The binder covered a patch of DUF718 domain protein made mostly of two loops, with nearby strand residues and a proline from a helix completing a surface of mixed charged, polar and hydrophobic side chains.

The target sequence was: MTTTSTPKREEQRLAQIIRVKPEHIAEYVRIHNPIPEPIERRIRECNIIDYSIFHDPQTNLLFASFKYIGSDYQRDMERMRSDPETLKWWKVTDAMQESLNVNSQGSTDTSNAWWTPCREVFRQA

The starting design, a helical minibinder of 80 residues, was: LPAGLKMSEKQQARLDKVTEQFEAKVRGLRAKYPKIVAGDASVAEKLAALRQVPRDIAFQHLRYALFLIQLEEEARKDQQ

Modelled complex:
Amino acid sequence: MTTTSTPKREEQRLAQIIRVKPEHIAEYVRIHNPIPEPIERRIRECNIIDYSIFHDPQTNLLFASFKYIGSDYQRDMERMRSDPETLKWWKVTDAMQESLNVNSQGSTDTSNAWWTPCREVFRQA
Amino acid sequence: LPAGLKMSEKQQARLDKVTEQFEAKVRGLRAKYPKIVAGDASVAEKLAALRQVPRDIAFQHLRYALFLIQLEEEARKDQQ
Repeated sequence: MTTTSTPKREEQRLAQIIRVKPEHIAEYVRIHNPIPEPIERRIRECNIIDYSIFHDPQTNLLFASFKYIGSDYQRDMERMRSDPETLKWWKVTDAMQESLNVNSQGSTDTSNAWWTPCREVFRQA
Repeated sequence: LPAGLKMSEKQQARLDKVTEQFEAKVRGLRAKYPKIVAGDASVAEKLAALRQVPRDIAFQHLRYALFLIQLEEEARKDQQ
């Protein structure tokens, strides 16, 4: 028997940044503690876990980190964009944020990402 | 953009529009300084507001720089 060693797949970990508008910081924090149940549910349904958003008060950058445990990220993001509760939520949160991508129209823009993805350069399990 | 790099009419129009928007945002942010200084807030509140303006301006510069990088990449691909 010939055994081929296939490394165990690591969970995808994604990181993204955007800016929170200074006048909206307090409200942004308030509406995330906790997020509405329909939003929390859709995040789970789209295979997103361990979701954190960090705020750097010096730059007002928001740093999101999460694990993706699904098999088709693009399809799961389409499921996010098709959810009416998610669209209502993004309309609120998009108004509190300013994208680094000047061309982005908001969280539903598939050509110009609203949150800027960051490359993973190190991980320790 | 580097000398010798050609932009389409669409790319040039977009550069002009984004540049105007960037300049307008920075002007609006800078206009806050005299209003903060002249206002009735405490010294501590004024200092906090004054510190926030350069951070907001710096974010606009980062945004604009990233746009210029994206535009240059697009123009280089068009020449291939």

Every complex described here was modeled, and every binding outcome was predicted from those models rather than measured. Each design added substitutions to the best binder so far, called the parent, and was compared with it.

The first design was Arg55Pro/Phe59Tyr, in the binder's second helix. Arg55 had hydrogen-bonded to target Gln58, and Phe59 had rested against target Arg19, Glu98 and Leu100. Predicted binding was greatly reduced, and no reliable complex emerged. Proline may have distorted the helix, or the tyrosine hydroxyl may have fitted poorly.

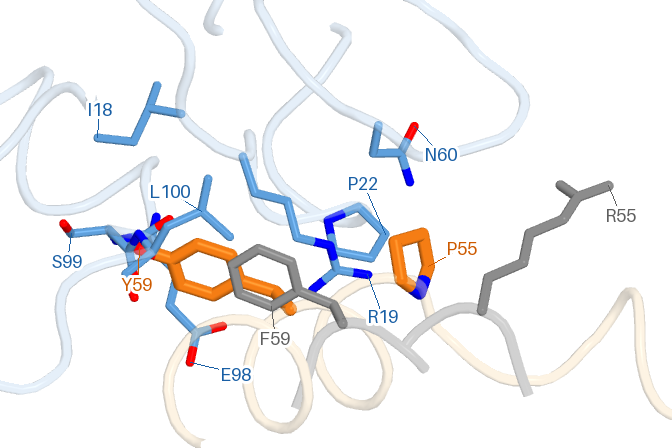
Arg55Pro/Phe59Tyr is overlaid on the parent's pose, with old side chains gray, new ones orange, and target residues including Arg19, Glu98 and Leu100 blue. Dashes in these pictures mark polar contacts in a single prediction; the text goes by what most predictions agree on, which may be fewer bonds.

Next came Arg14Ser/Asp56Gln/Arg63Glu. Arg14 had grazed target Asn103, while Asp56 and Arg63 had formed salt bridges with target Arg19 and Glu98, respectively. Predicted binding fell sharply, and the binder could not be placed with confidence. Repulsion between the new glutamate and target Glu98 was one plausible cause.

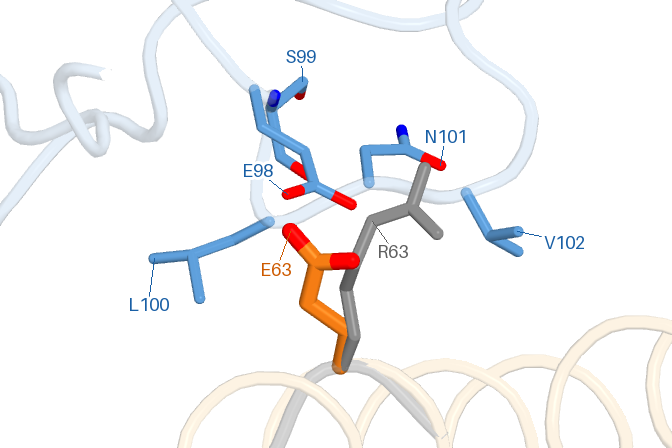
Arg63Glu is laid onto the parent's pose beside target residues Glu98 to Val102.

Arg55Ala/Gln79Met replaced the arginine bonded to the side chain and backbone of target Gln58, along with a glutamine that had no lasting target contact. Predicted binding improved, and this design became the parent. Ala55 only brushed target Gln58, Phe59 gained contact with target Leu61, and binder Phe67 lost its contact with target Val102. The arginine's hydrogen bonds were evidently dispensable, and a small, helix-favoring residue may have let the binder settle differently.

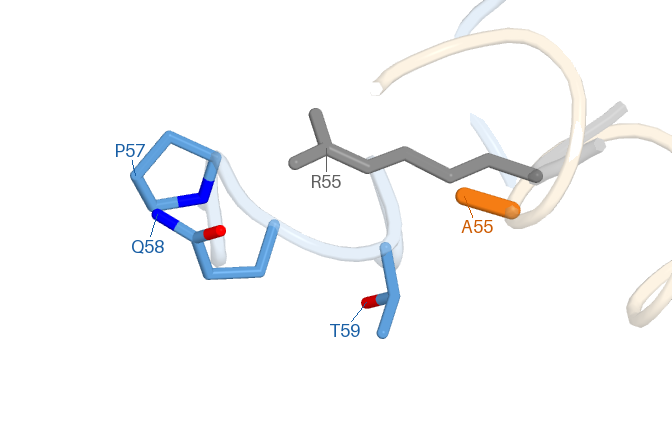
Arg55Ala is shown with target Pro57, Gln58 and Thr59.

Phe59Lys/Gln60Met/Arg63Gln changed the central phenylalanine and two partners of target Glu98: Gln60 had offered it a hydrogen bond, and Arg63 a salt bridge. The result was a large reduction in predicted binding, with no dependable pose. Burying a lysine against target Leu61 and Leu100 would probably be costly, as would leaving Glu98 with less polar support.

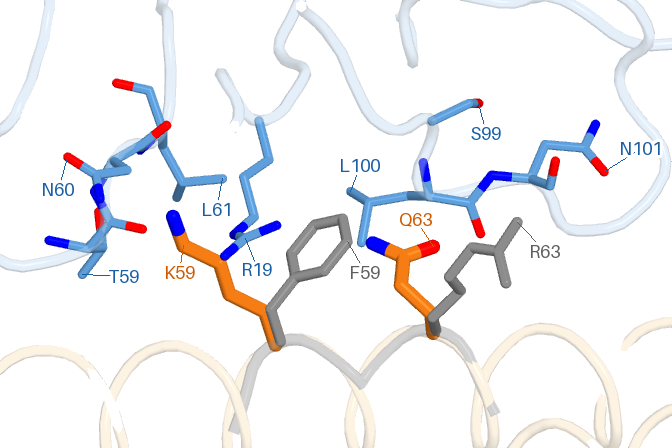
Phe59Lys and Arg63Gln are overlaid on the parent's pose near target Arg19, Leu61 and Leu100.

In Phe59Ala/Arg63Tyr/Leu66Phe, each original residue had leaned on target Leu100. Predicted binding was strongly reduced, and the binder's position became uncertain. Alanine likely left a gap that aromatic rings farther along the helix could not fill.

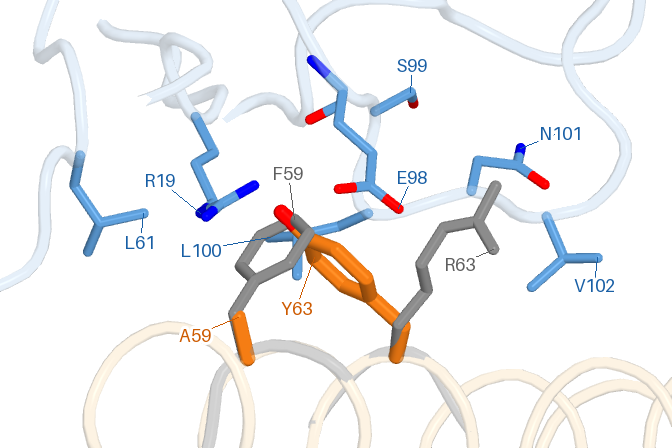
Phe59Ala and Arg63Tyr are placed on the parent's pose near target Arg19, Glu98 and Leu100.

Phe59Val/Arg63Leu/Gln70His altered two residues flanking target Leu100, plus a glutamine that had lightly touched target Asn101 and Asn103. Predicted binding dropped steeply, leaving no convincing complex. Hydrophobicity alone seemed insufficient, since valine lacks the reach of a ring and a leucine side chain cannot form hydrogen bonds.

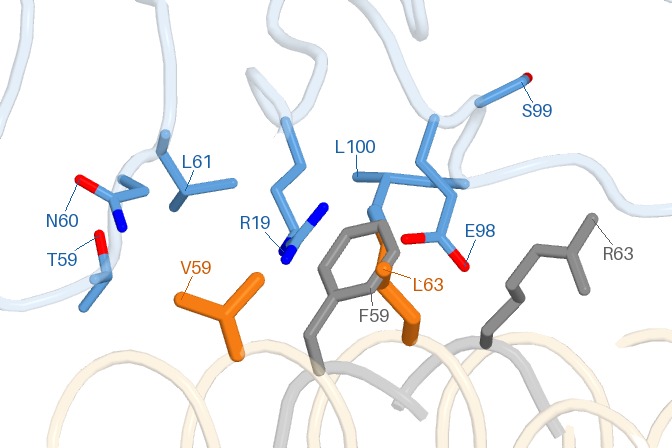
Phe59Val and Arg63Leu appear with target Arg19, Leu61, Glu98 and Leu100.

Lys25Leu/Phe59Tyr removed a salt bridge from the binder's first helix to target Glu98 and added a hydroxyl to the ring lying against that same glutamate. Predicted binding was much reduced. With no trustworthy pose, the effects of the lost charge and the more polar ring could not be separated.

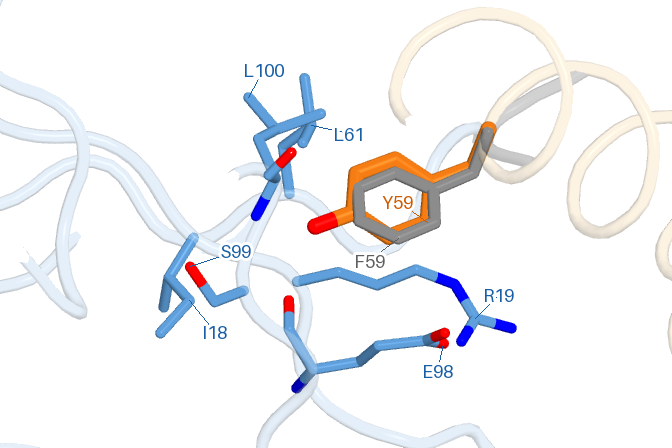
Phe59Tyr is superimposed on the parent's pose among target Arg19, Leu61, Glu98 and Leu100.

The design Phe59Glu/Leu62Met/Arg63Phe exchanged side chains that had all touched target Leu100. It greatly reduced predicted binding and gave no well-defined complex. A likely reason was that it put negative charge near target Glu98 while removing that residue's arginine partner.

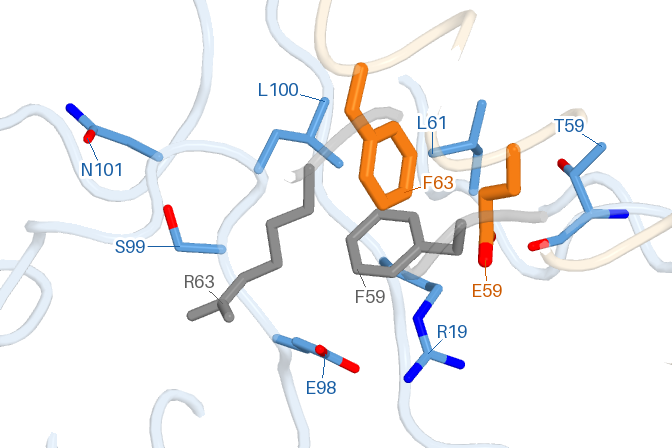
Phe59Glu and Arg63Phe are shown with target Arg19, Leu61, Glu98 and Leu100.

Val18Glu/Phe59Tyr changed a first-helix valine that lay against target Val102, together with the ring contacting target Arg19, Leu61, Glu98 and Leu100. Predicted binding was reduced. Both new residues kept those contacts, and Tyr59 added hydrogen bonds to the target backbone at Glu98 and Leu100. The contacts therefore did not explain the loss, although stripping water from the new polar groups may have cost more than the bonds returned.

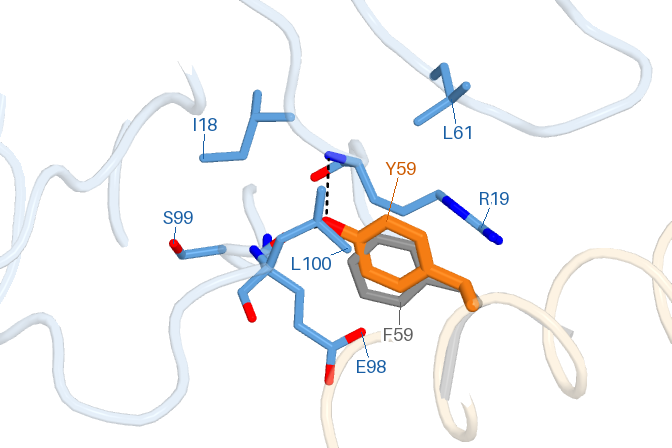
Phe59Tyr is drawn among target Arg19, Leu61, Glu98 and Leu100.

Arg63Gln/Leu66Met followed. Besides its salt bridge, Arg63 had hydrogen-bonded to the backbone of target Ser99 and lain along Leu100 and Val102; Leu66 had touched target Leu100. Predicted binding was essentially unchanged, so the parent stayed. Gln63 hydrogen-bonded to target Glu98 and kept the arginine's other contacts, Met66 reached target Leu100 and Asn101, and binder Phe67 returned to target Val102. This suggested that hydrogen bonding and packing mattered more at position 63 than positive charge.

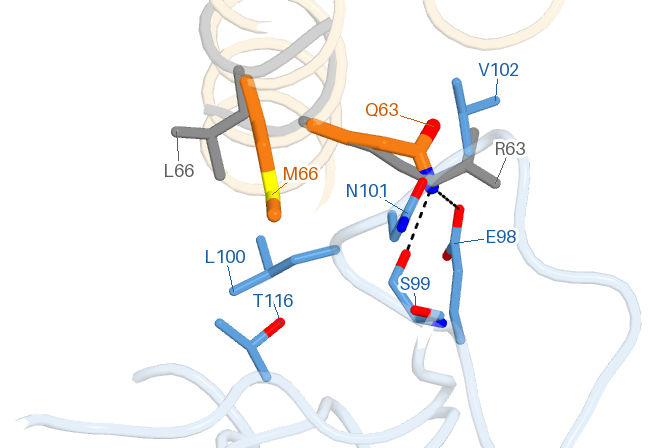
Arg63Gln/Leu66Met is shown along target residues Glu98 to Val102.

Asp56Glu/Leu66Val lengthened the salt-bridge partner of target Arg19 and shortened a side chain resting on target Leu100. Predicted binding stayed about the same, and the parent was retained. Glu56 only skimmed target Arg19 and Pro22, and Val66 scarcely reached Leu100, so neither original contact appeared essential.

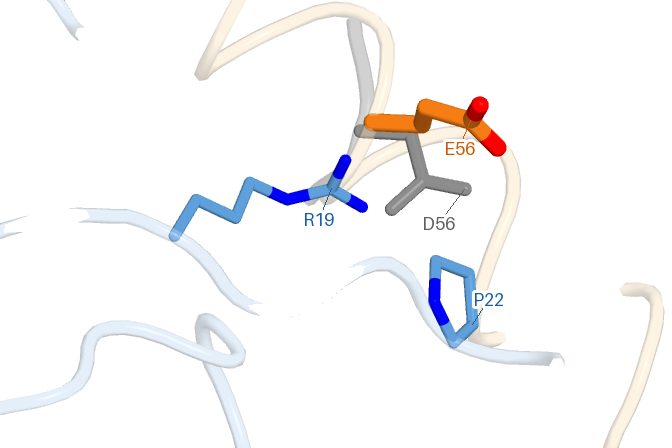
Asp56Glu appears beside target Arg19 and Pro22.

In Gln52Asp/Ile69Glu, the glutamine had contacted target Pro22 and hydrogen-bonded to target Asn60, whereas the isoleucine had no consistent target partner. The pair improved predicted binding and was carried forward. Asp52 preserved the glutamine's interactions, Ala55 now met target Thr59, and Asp56 packed against target Arg19. Asp56 also came close to the like-charged target Glu98, and binder Lys25 lost its salt bridge. A better seating of the second helix may have outweighed these costs, though neither substitution could be credited alone.

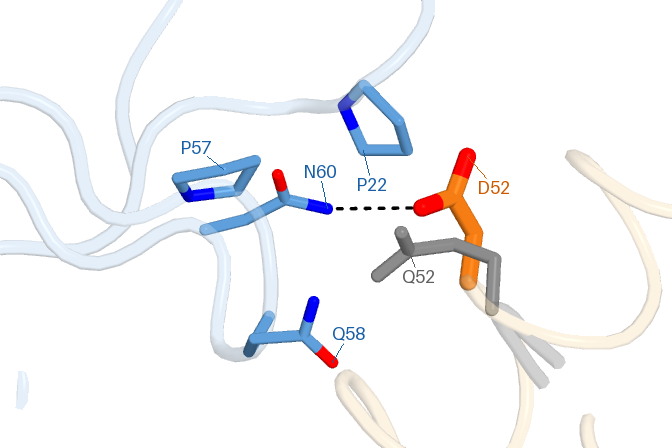
Gln52Asp is shown with target Pro22, Pro57, Gln58 and Asn60.

Arg14Lys/Asp56Pro/Phe59Arg was built on this new parent, in which Arg14 hydrogen-bonded to target Asn103, Asp56 paired with target Arg19, and Phe59 lay against that same arginine. Predicted binding was severely reduced, and no credible pose remained. Proline probably strained the helix, while Arg59 would have brought positive charge next to target Arg19.

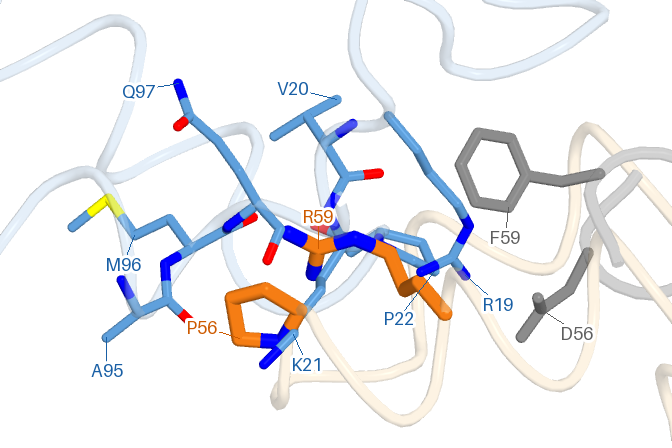
Asp56Pro and Phe59Arg are overlaid on the parent's pose with target Arg19 to Pro22 and Ala95 to Gln97.

Asp52Leu/Asp56Tyr/Arg63His replaced the polar partners of target Asn60, Arg19 and Glu98, respectively. A large reduction in predicted binding followed, with the binder's placement unresolved. Disturbing these interactions together may have been too much, and histidine may have lacked the flexible reach of arginine or glutamine.

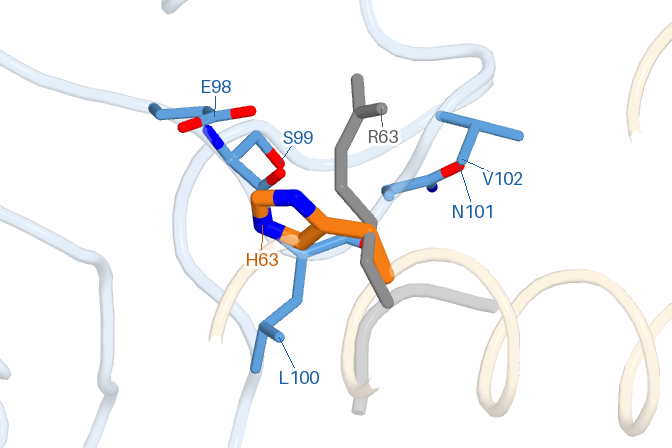
Arg63His is laid onto the parent's pose beside target residues Glu98 to Val102.

Arg63Thr/Leu66Val/Phe67Tyr changed the residues covering target Leu100 and Val102. Predicted binding was heavily reduced, and the complex could not be modeled reliably. Because Leu66Val had been tolerated in another combination, the likelier causes were the tyrosine or a threonine too short to reach target Glu98 and Ser99.

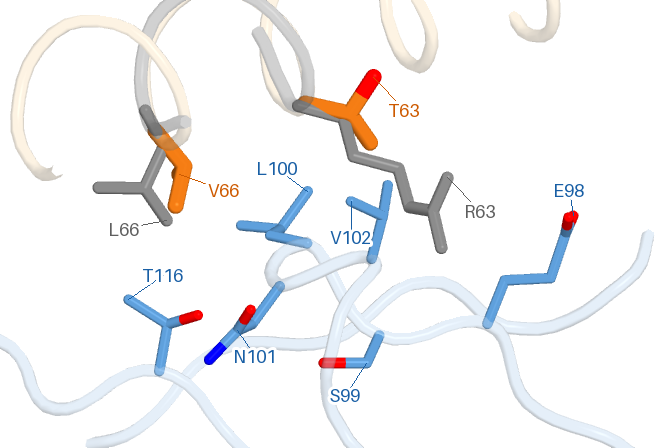
Arg63Thr and Leu66Val appear along target residues Glu98 to Val102.

Arg30Leu/Leu47Gln/Pro54Ala involved one residue in the first helix and two in the second, none in persistent contact with the target. Predicted binding improved, making this design the parent. The new residues also stayed off the interface, but binder Arg51 gained contact with target Gln58, and Leu62 regained contact with target Leu100. The effect was presumably indirect. Replacing a helical proline could have steadied the binding helix, but that substitution was not tested alone.

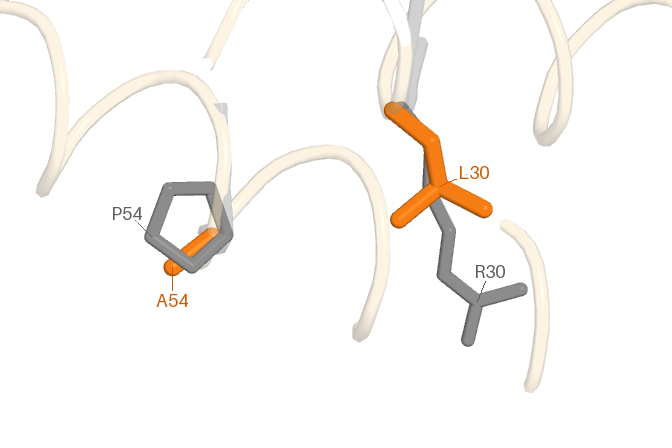
Arg30Leu and Pro54Ala are shown with no target residue near enough to draw.

That design was the best overall, with predicted binding greatly improved over the start and a confidently modeled interface. It carried Arg30Leu/Leu47Gln/Gln52Asp/Pro54Ala/Arg55Ala/Ile69Glu/Gln79Met.

Its sequence was: LPAGLKMSEKQQARLDKVTEQFEAKVRGLLAKYPKIVAGDASVAEKQAALRDVAADIAFQHLRYALFLEQLEEEARKDMQ

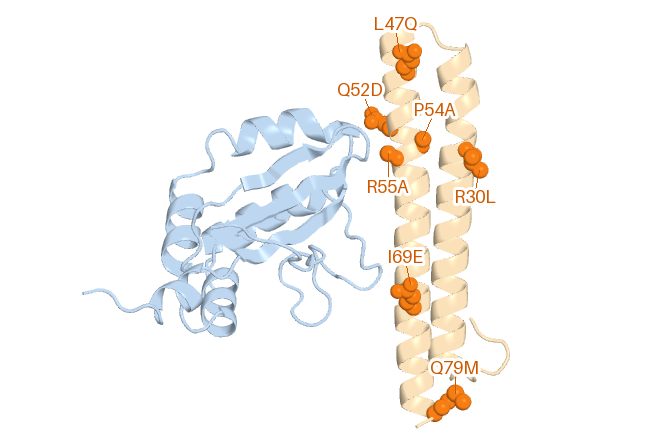
The final complex is shown with the target pale blue, the binder pale orange, and side chains that differ from the start as orange spheres.

For this target, the predictions favored keeping the center of the binding helix intact and refining its surroundings. At binder position 59 they favored phenylalanine, set against target Arg19, Leu61 and Glu98 to Leu100. Every design that replaced it fared worse, though always with other substitutions present. Position 63 suited a long hydrogen-bonding side chain, arginine or glutamine, that could join binder Gln60 at target Glu98 and reach the backbone of target Ser99. Hydrophobic binder residues at 18, 62, 66 and 67 covered target Leu100 and Val102, with some latitude at 66. At the other end of the patch, the preferred binder had an acidic residue at 56 near target Arg19, a small alanine at 55 against target Thr59, and a polar residue at 52 for target Asn60. The predictions argued against proline in the binding helix, against charged or small residues and even tyrosine at 59, and against acidic, aromatic, short or purely hydrophobic side chains at 63.